The target is a plant-type leucine-rich repeat N-terminal domain-containing protein from Petrosaviidae.

Target sequence: MCPFPFGHAHTLEQAKKFLSGPIPASLGDPKWGVIDLSRNELTGDASVLFGAAKPTTQIDISRNRFGFDLTGVTFPVNSTALDMNHNMIYGEIPAQINAVGGLVLFNVSYNRLCGEIPSGSVTAKFDEYSYLHNKCLCGAPLPACKSD

Starting binder: MPKITDAERERFKRRVEEVAAEVGPETSPEYQLAGLLFRAVDAQKVALDDGYKILELIEAGDLLEMNRAYHRAKEKADE

Predicted structure:
Amino acid sequence: MCPFPFGHAHTLEQAKKFLSGPIPASLGDPKWGVIDLSRNELTGDASVLFGAAKPTTQIDISRNRFGFDLTGVTFPVNSTALDMNHNMIYGEIPAQINAVGGLVLFNVSYNRLCGEIPSGSVTAKFDEYSYLHNKCLCGAPLPACKSD
Amino acid sequence: MPKITDAERERFKRRVEEVAAEVGPETSPEYQLAGLLFRAVDAQKVALDDGYKILELIEAGDLLEMNRAYHRAKEKADE
Repeated sequence: MCPFPFGHAHTLEQAKKFLSGPIPASLGDPKWGVIDLSRNELTGDASVLFGAAKPTTQIDISRNRFGFDLTGVTFPVNSTALDMNHNMIYGEIPAQINAVGGLVLFNVSYNRLCGEIPSGSVTAKFDEYSYLHNKCLCGAPLPACKSD
Repeated sequence: MPKITDAERERFKRRVEEVAAEVGPETSPEYQLAGLLFRAVDAQKVALDDGYKILELIEAGDLLEMNRAYHRAKEKADE
């Protein structure tokens, strides 16, 4: 029985085994419903926590020191919340984000992302505060990409 | 950021339960957001007062402003 009315059956929130340093690749193996590793000093590659087929509905890795290439990452298609702000994540926002139709909470601000924000129905839901403070991210709702 | 009292936590939890019952089935984004919000307030990642304001936005179905308010509240709590 869930102790809260809205708790998920499988939450990674209580598994704070790595307050600093990299997460083990095997941390992505369990079928987490909710992942919250926010506000730690975790480093390295968090891509193992993602994947289009994963059952995860909420991922918060914000306010860490993760640094990995977001290009080619897929987000769980049933996600409603994806919060990655305040890390050192680089690369581009994958176009697959626009397949995550139920997404209503999104933030990649304060990272090292570049490239054009993929145009689509999902990315159009969010204003500039979800995207600001990146290395060279461009396109609506941010200023247009330079075509030089 | 100070911990909320047990009484404050239970009062907020009951309000979250009321809103969740109004906004739909467990599979709806609004229902899941209500649960996410409760956990954020309980974990001191969002201040209690901001929690009530964001919960009203979820109840109203104003999800764009909810997204903005939620992220602003988390930024404020980190100051």

All structures and binding effects described here are computed, and none has been measured.

## Mutant 1: Y70D

Y70D is predicted to impair binding severely. In the starting binder, our first template, Y70 in helix 4 rests against target L105; with aspartate, no reliable complex emerges. A short, charged side chain probably cannot cover that leucine, and it would bring negative charge near target D83.

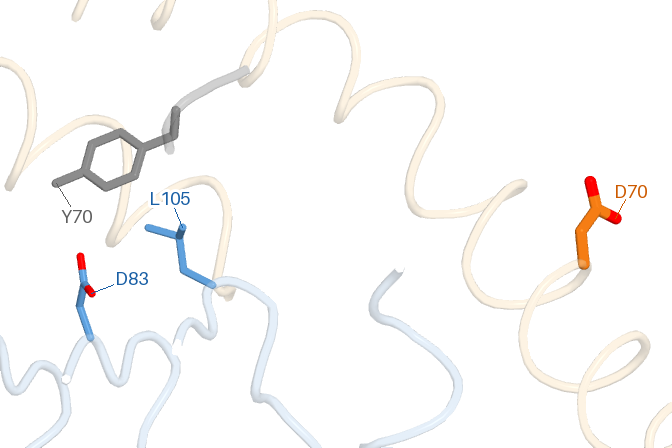
Y70D laid onto the template's pose near target D83 and L105, with the old side chain gray, the new one orange and target residues blue. Dashes in these pictures mark polar contacts in a single prediction; the text counts only contacts that most of the models share.

## Mutant 2: H71F

With H71F, predicted binding is stronger. The histidine touches target L105 and hydrogen-bonds to N107. Phenylalanine gives up that bond but keeps both neighbors and also reaches target D83 and F106. Broader nonpolar packing seems to outweigh this loss, along with that of the hydrogen bond from binder N67 to target S130. This mutant becomes the template.

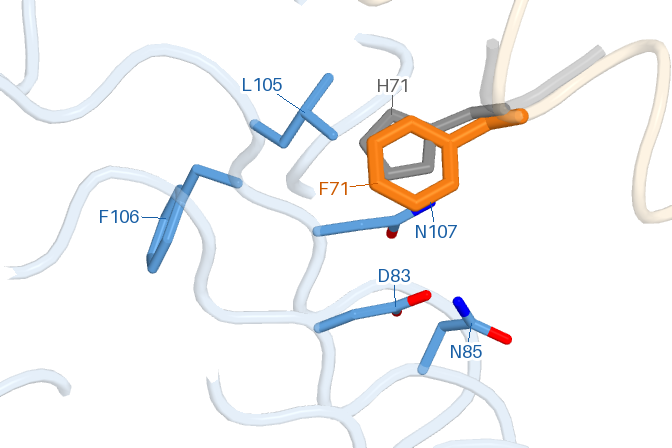
H71F with target D83, N85, L105, F106 and N107.

## Mutant 3: L33K

L33K ranks much lower than the template. L33, in helix 2, sits against target V104 and L105. Lysine stays on V104 and hydrogen-bonds to its backbone but leaves L105, while binder Q32 loses its hold on target T57 and Q58, and binder L63 comes off V104. The new bond is apparently poor payment for putting a charge on a hydrophobic patch.

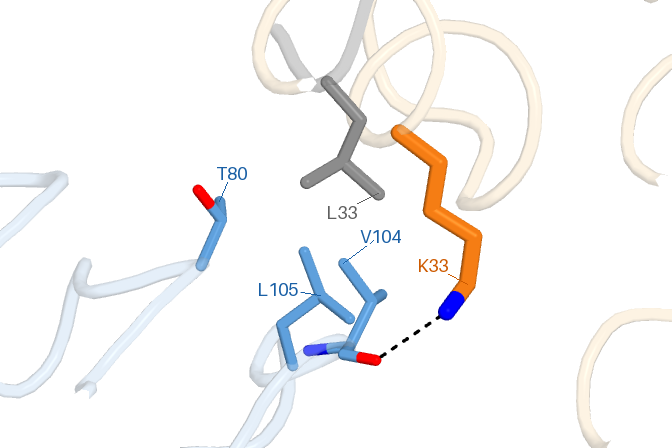
L33K with target T80, V104 and L105.

## Mutant 4: Y70D

Made on the template that now carries F71, Y70D is predicted to bind far worse. The tyrosine's contact with target L105 again gives way to a complex that cannot be modelled with confidence. The neighboring phenylalanine evidently does not compensate.

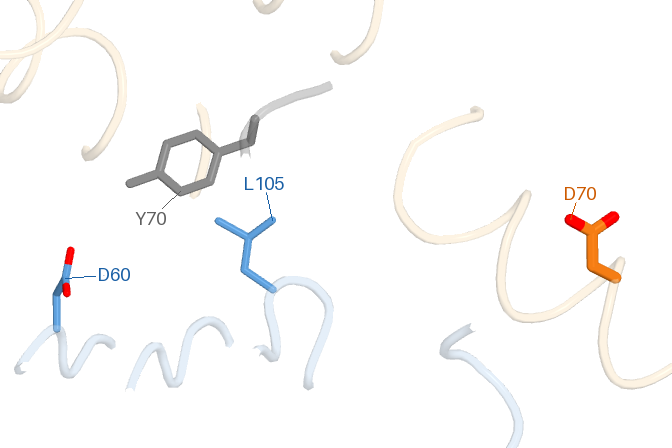
Y70D overlaid on the template's pose, with target D60 and L105.

## Mutant 5: A20P

The predicted effect of A20P is negative. Neither residue makes a lasting contact with the target, so the interface offers no explanation. Position 20 lies in helix 1, where proline would remove a backbone hydrogen bond and could distort the binder's fold.

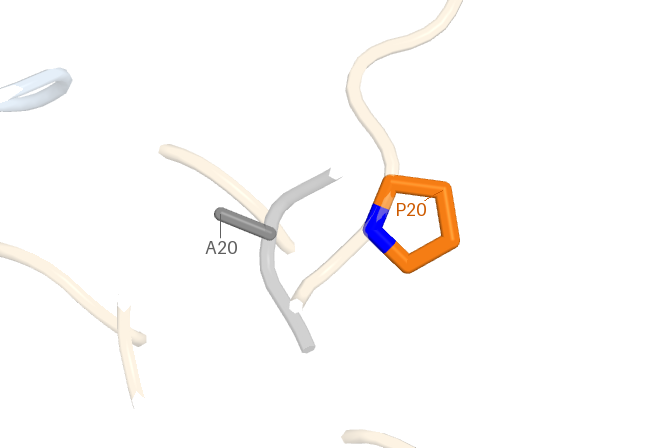
A20P, with the old binder laid onto the new pose and no target residue close enough to draw.

## Mutant 6: D78R

D78R leaves predicted binding about the same. D78, in helix 4, forms salt bridges with target R39 and R63; arginine loses them and lies against R63 despite the like charge. These bridges seem to add little, perhaps because water competes for them. The template keeps D78.

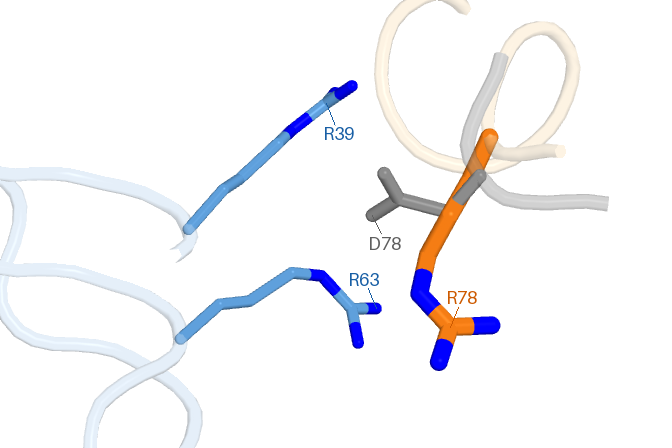
D78R with target R39 and R63.

## Mutant 7: E30P

E30P is predicted to improve binding. The contacts do not say why, since neither side chain steadily touches the target. Position 30 is near the start of helix 2, where proline is easily accommodated and may stiffen the backbone ahead of binder Q32 and L33. P30 joins F71 in the template.

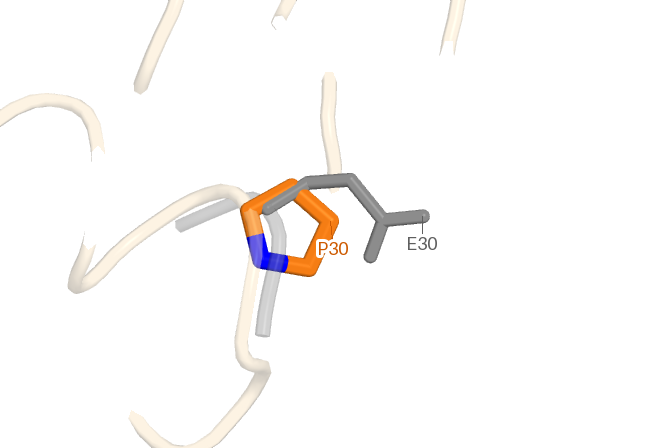
E30P, with no target residue near enough to be shown.

## Mutant 8: N67A

N67A ranks level with the template. The asparagine, in helix 4, lies against target L105 and F126 and hydrogen-bonds to the backbone of F106, whereas alanine only grazes V104 and L105. The asparagine's contacts appear dispensable, though a hydrogen bond gained between binder Q32 and target T80 may mask some loss. The substitution is not kept.

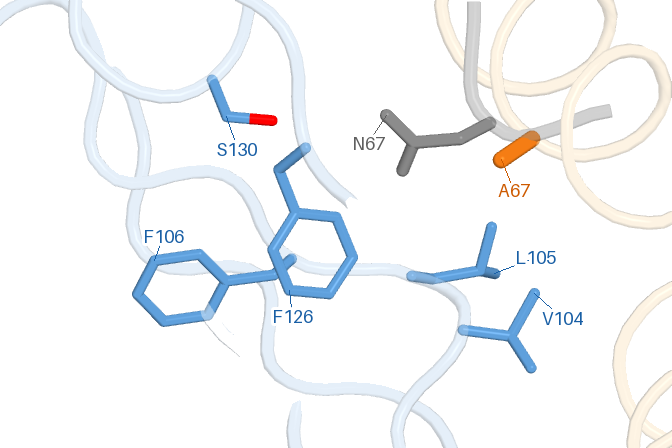
N67A with target V104, L105, F106, F126 and S130.

## Mutant 9: R39G

Predicted binding is weaker with R39G. Binder R39, in helix 2, leans on target V34 and hydrogen-bonds to Q58, and glycine does neither. Glycine also favors helices poorly, so both lost contacts and a looser backbone could contribute.

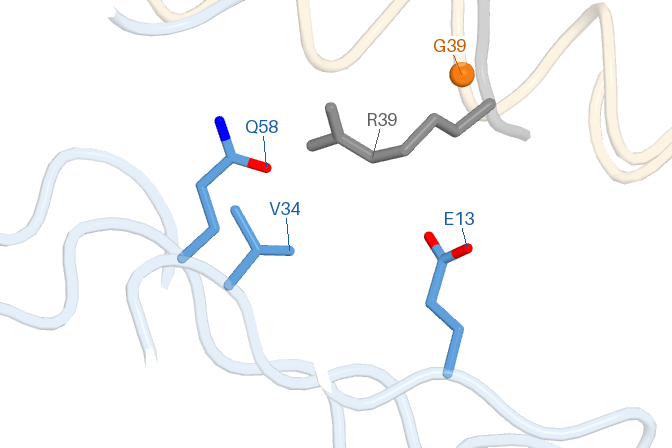
Binder R39G with target E13, V34 and Q58.

## Mutant 10: K13F/T27D/F38Q

Together, K13F/T27D/F38Q have no clear predicted effect. Positions 13, in helix 1, and 27, in a loop, stay clear of the target. In helix 2, Q38 picks up a contact with target F4 that the phenylalanine lacked. These positions look tolerant, although opposing effects could cancel. The template is unchanged.

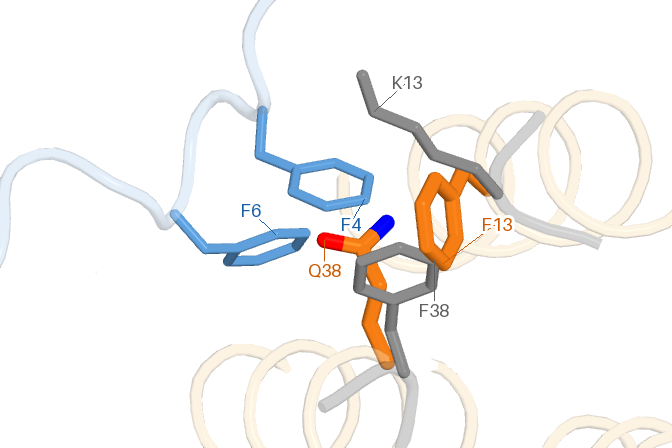
F38Q and K13F with target F4 and F6.

## Mutant 11: L36V/R68H/A77E

L36V/R68H/A77E is predicted to bind worse. In helix 2, L36 spans target Q58 and L105, but the shorter valine reaches only Q58. In helix 4, H68 trades the arginine's salt bridge to target D127 for a hydrogen bond and touches Y129, while E77 loses alanine's faint contact with target R39. Binder Q32 also leaves target T57 and Q58. Uncovering L105 is a plausible cause, but no substitution is isolated.

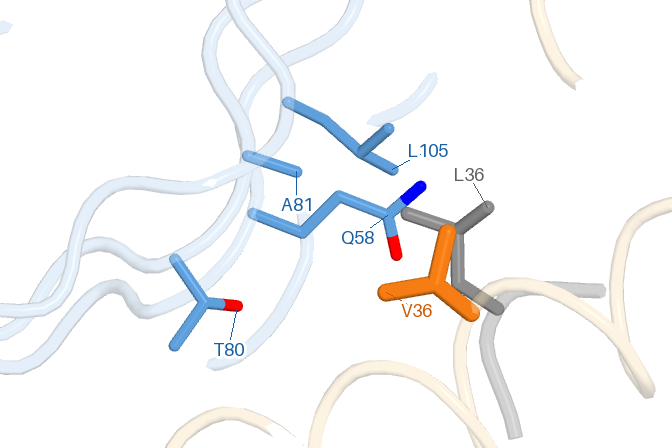
L36V with target Q58, T80, A81 and L105.

## Mutant 12: L33S/R39E/E75D

L33S/R39E/E75D ranks lower. Serine loses target L105 and hardly reaches V104. Binder E39 keeps the hydrogen bond to target Q58 but leaves V34, and D75 in helix 4 adds a salt bridge to target R39 alongside the one to R63. The binder shifts on the target, and its Q32 again comes away from T57 and Q58. Lost hydrophobic packing at position 33 would agree with L33K, though the other substitutions may share the cost.

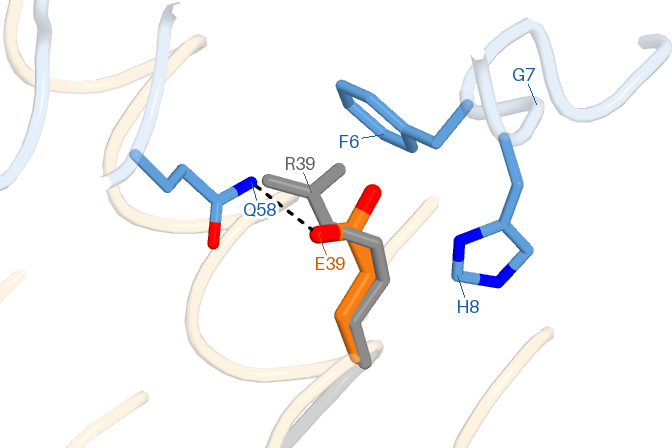
Binder R39E with target F6, G7, H8 and Q58, the old binder laid onto the new pose.

## Mutant 13: G35A/Q44Y/Y70K

For G35A/Q44Y/Y70K, the predicted effect is strongly negative. In the template, G35 in helix 2 brushes target F6, loop residue Q44 makes a backbone hydrogen bond with target R39, and Y70 covers target L105. The mutant yields no dependable pose to compare. Given Y70D, I suspect the loss of the ring, but crowding at position 35 or 44 cannot be excluded.

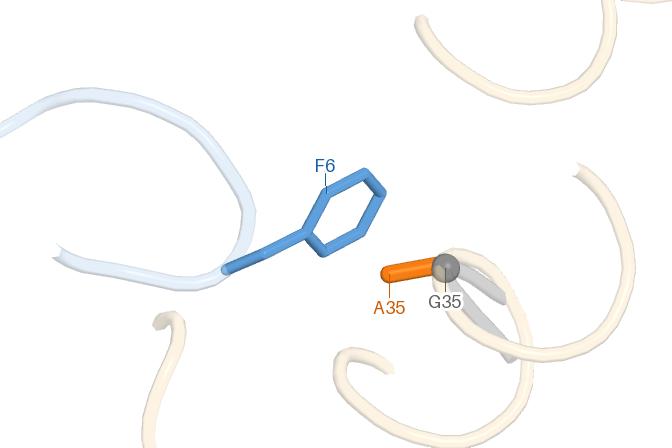
G35A beside target F6, with the mutant laid onto the template's pose.

## Mutant 14: E26K/T27D/F71N

E26K/T27D/F71N is predicted to impair binding. The loop substitutions alter little, removing only a marginal contact between binder E26 and target P5. N71, however, retains just N107 from the phenylalanine's footprint on target D83, L105, F106 and N107. That is the likeliest cause, consistent with H71F, although it is not tested alone.

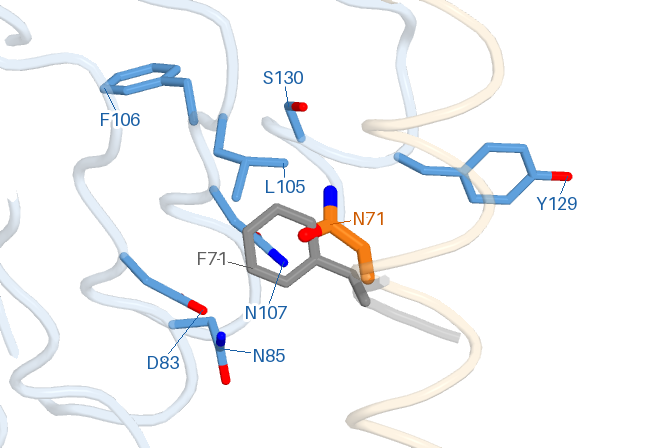
F71N with target D83, N85, L105, F106, N107, Y129 and S130.

## Mutant 15: F38Q

On its own, F38Q makes no appreciable difference to predicted binding. Neither side chain holds a steady target contact, so the glutamine's earlier touch on target F4 does not recur. The template stays as it is.

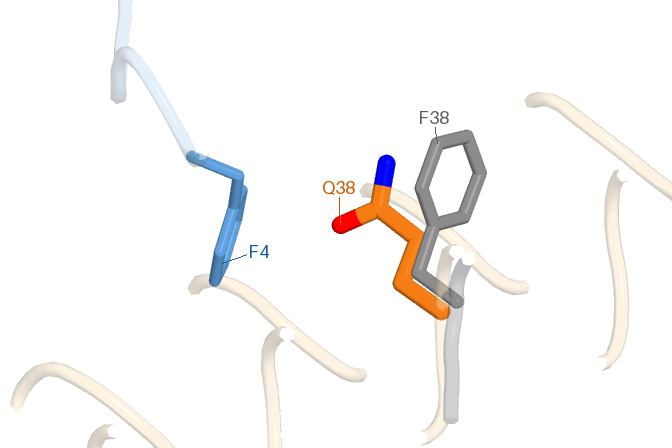
F38Q beside target F4.

## Mutant 16: F38Q/M66V/N67Y

F38Q/M66V/N67Y is predicted to bind better. Q38 remains off the target, and V66 in helix 4 keeps only a trace of methionine's contact with target L105. Y67 gives up the hydrogen bond to the backbone of target F106, but lies across L105, F126 and D127 and hydrogen-bonds to S130 and the D127 backbone. Elsewhere, binder Q32 engages target T80, and binder E75 loses its salt bridge to target R63.

Since F38Q alone is neutral, the gain probably comes from helix 4. Tyrosine may fill a site that asparagine and alanine both underuse, but its effect cannot be separated from that of M66V. All three substitutions are kept.

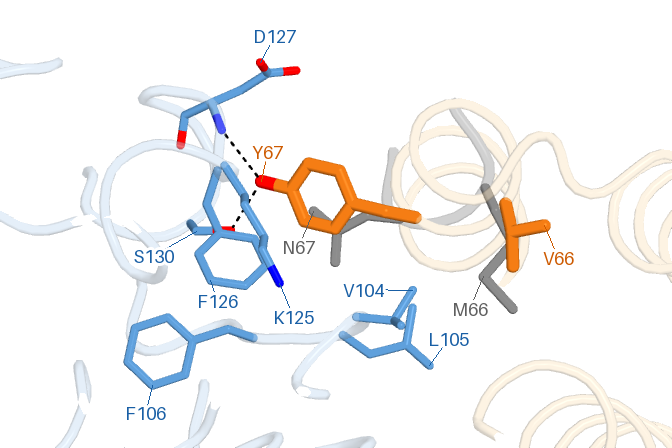
N67Y and M66V with target V104, L105, F106, K125, F126, D127 and S130.

## What the target wants

The best design is this last mutant, which carries E30P/F38Q/M66V/N67Y/H71F. It ranks far higher than the starting binder, and its interface is modelled with confidence.

Final binder: MPKITDAERERFKRRVEEVAAEVGPETSPPYQLAGLLQRAVDAQKVALDDGYKILELIEAGDLLEVYRAYFRAKEKADE

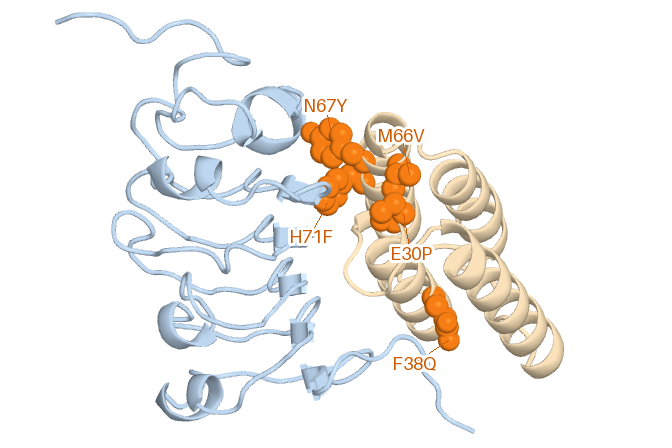
The final complex, with the target pale blue, the binder pale orange and side chains that differ from the start as orange spheres.

Above all, the predictions favor hydrophobic cover for target V104 and L105. Binder helix 2 supplies leucines at 33 and 36, and helix 4 supplies L63 and aromatic rings at 70, 71 and, less certainly, 67. Phenylalanine is the best residue tried at 71, while tyrosine at 67 combines packing with hydrogen bonds around target D127 and S130.

Around this core, the predictions favor keeping binder R39 against target V34 and Q58. Binder Q32 engages target T57, Q58 and T80, binder K45 pairs with target D36, and binder K74 with target D60 and D83, though none of these three is tested by substitution. The charge at binder position 78 and the side chain at 38 appear to matter little, and proline is favored at 30.

The things to avoid, by these predictions, are charged residues at binder positions 33 and 70, glycine at 39 and proline at 20. Mutants that shorten the side chain at 33, 36 or 71 also rank lower, although each carries other substitutions.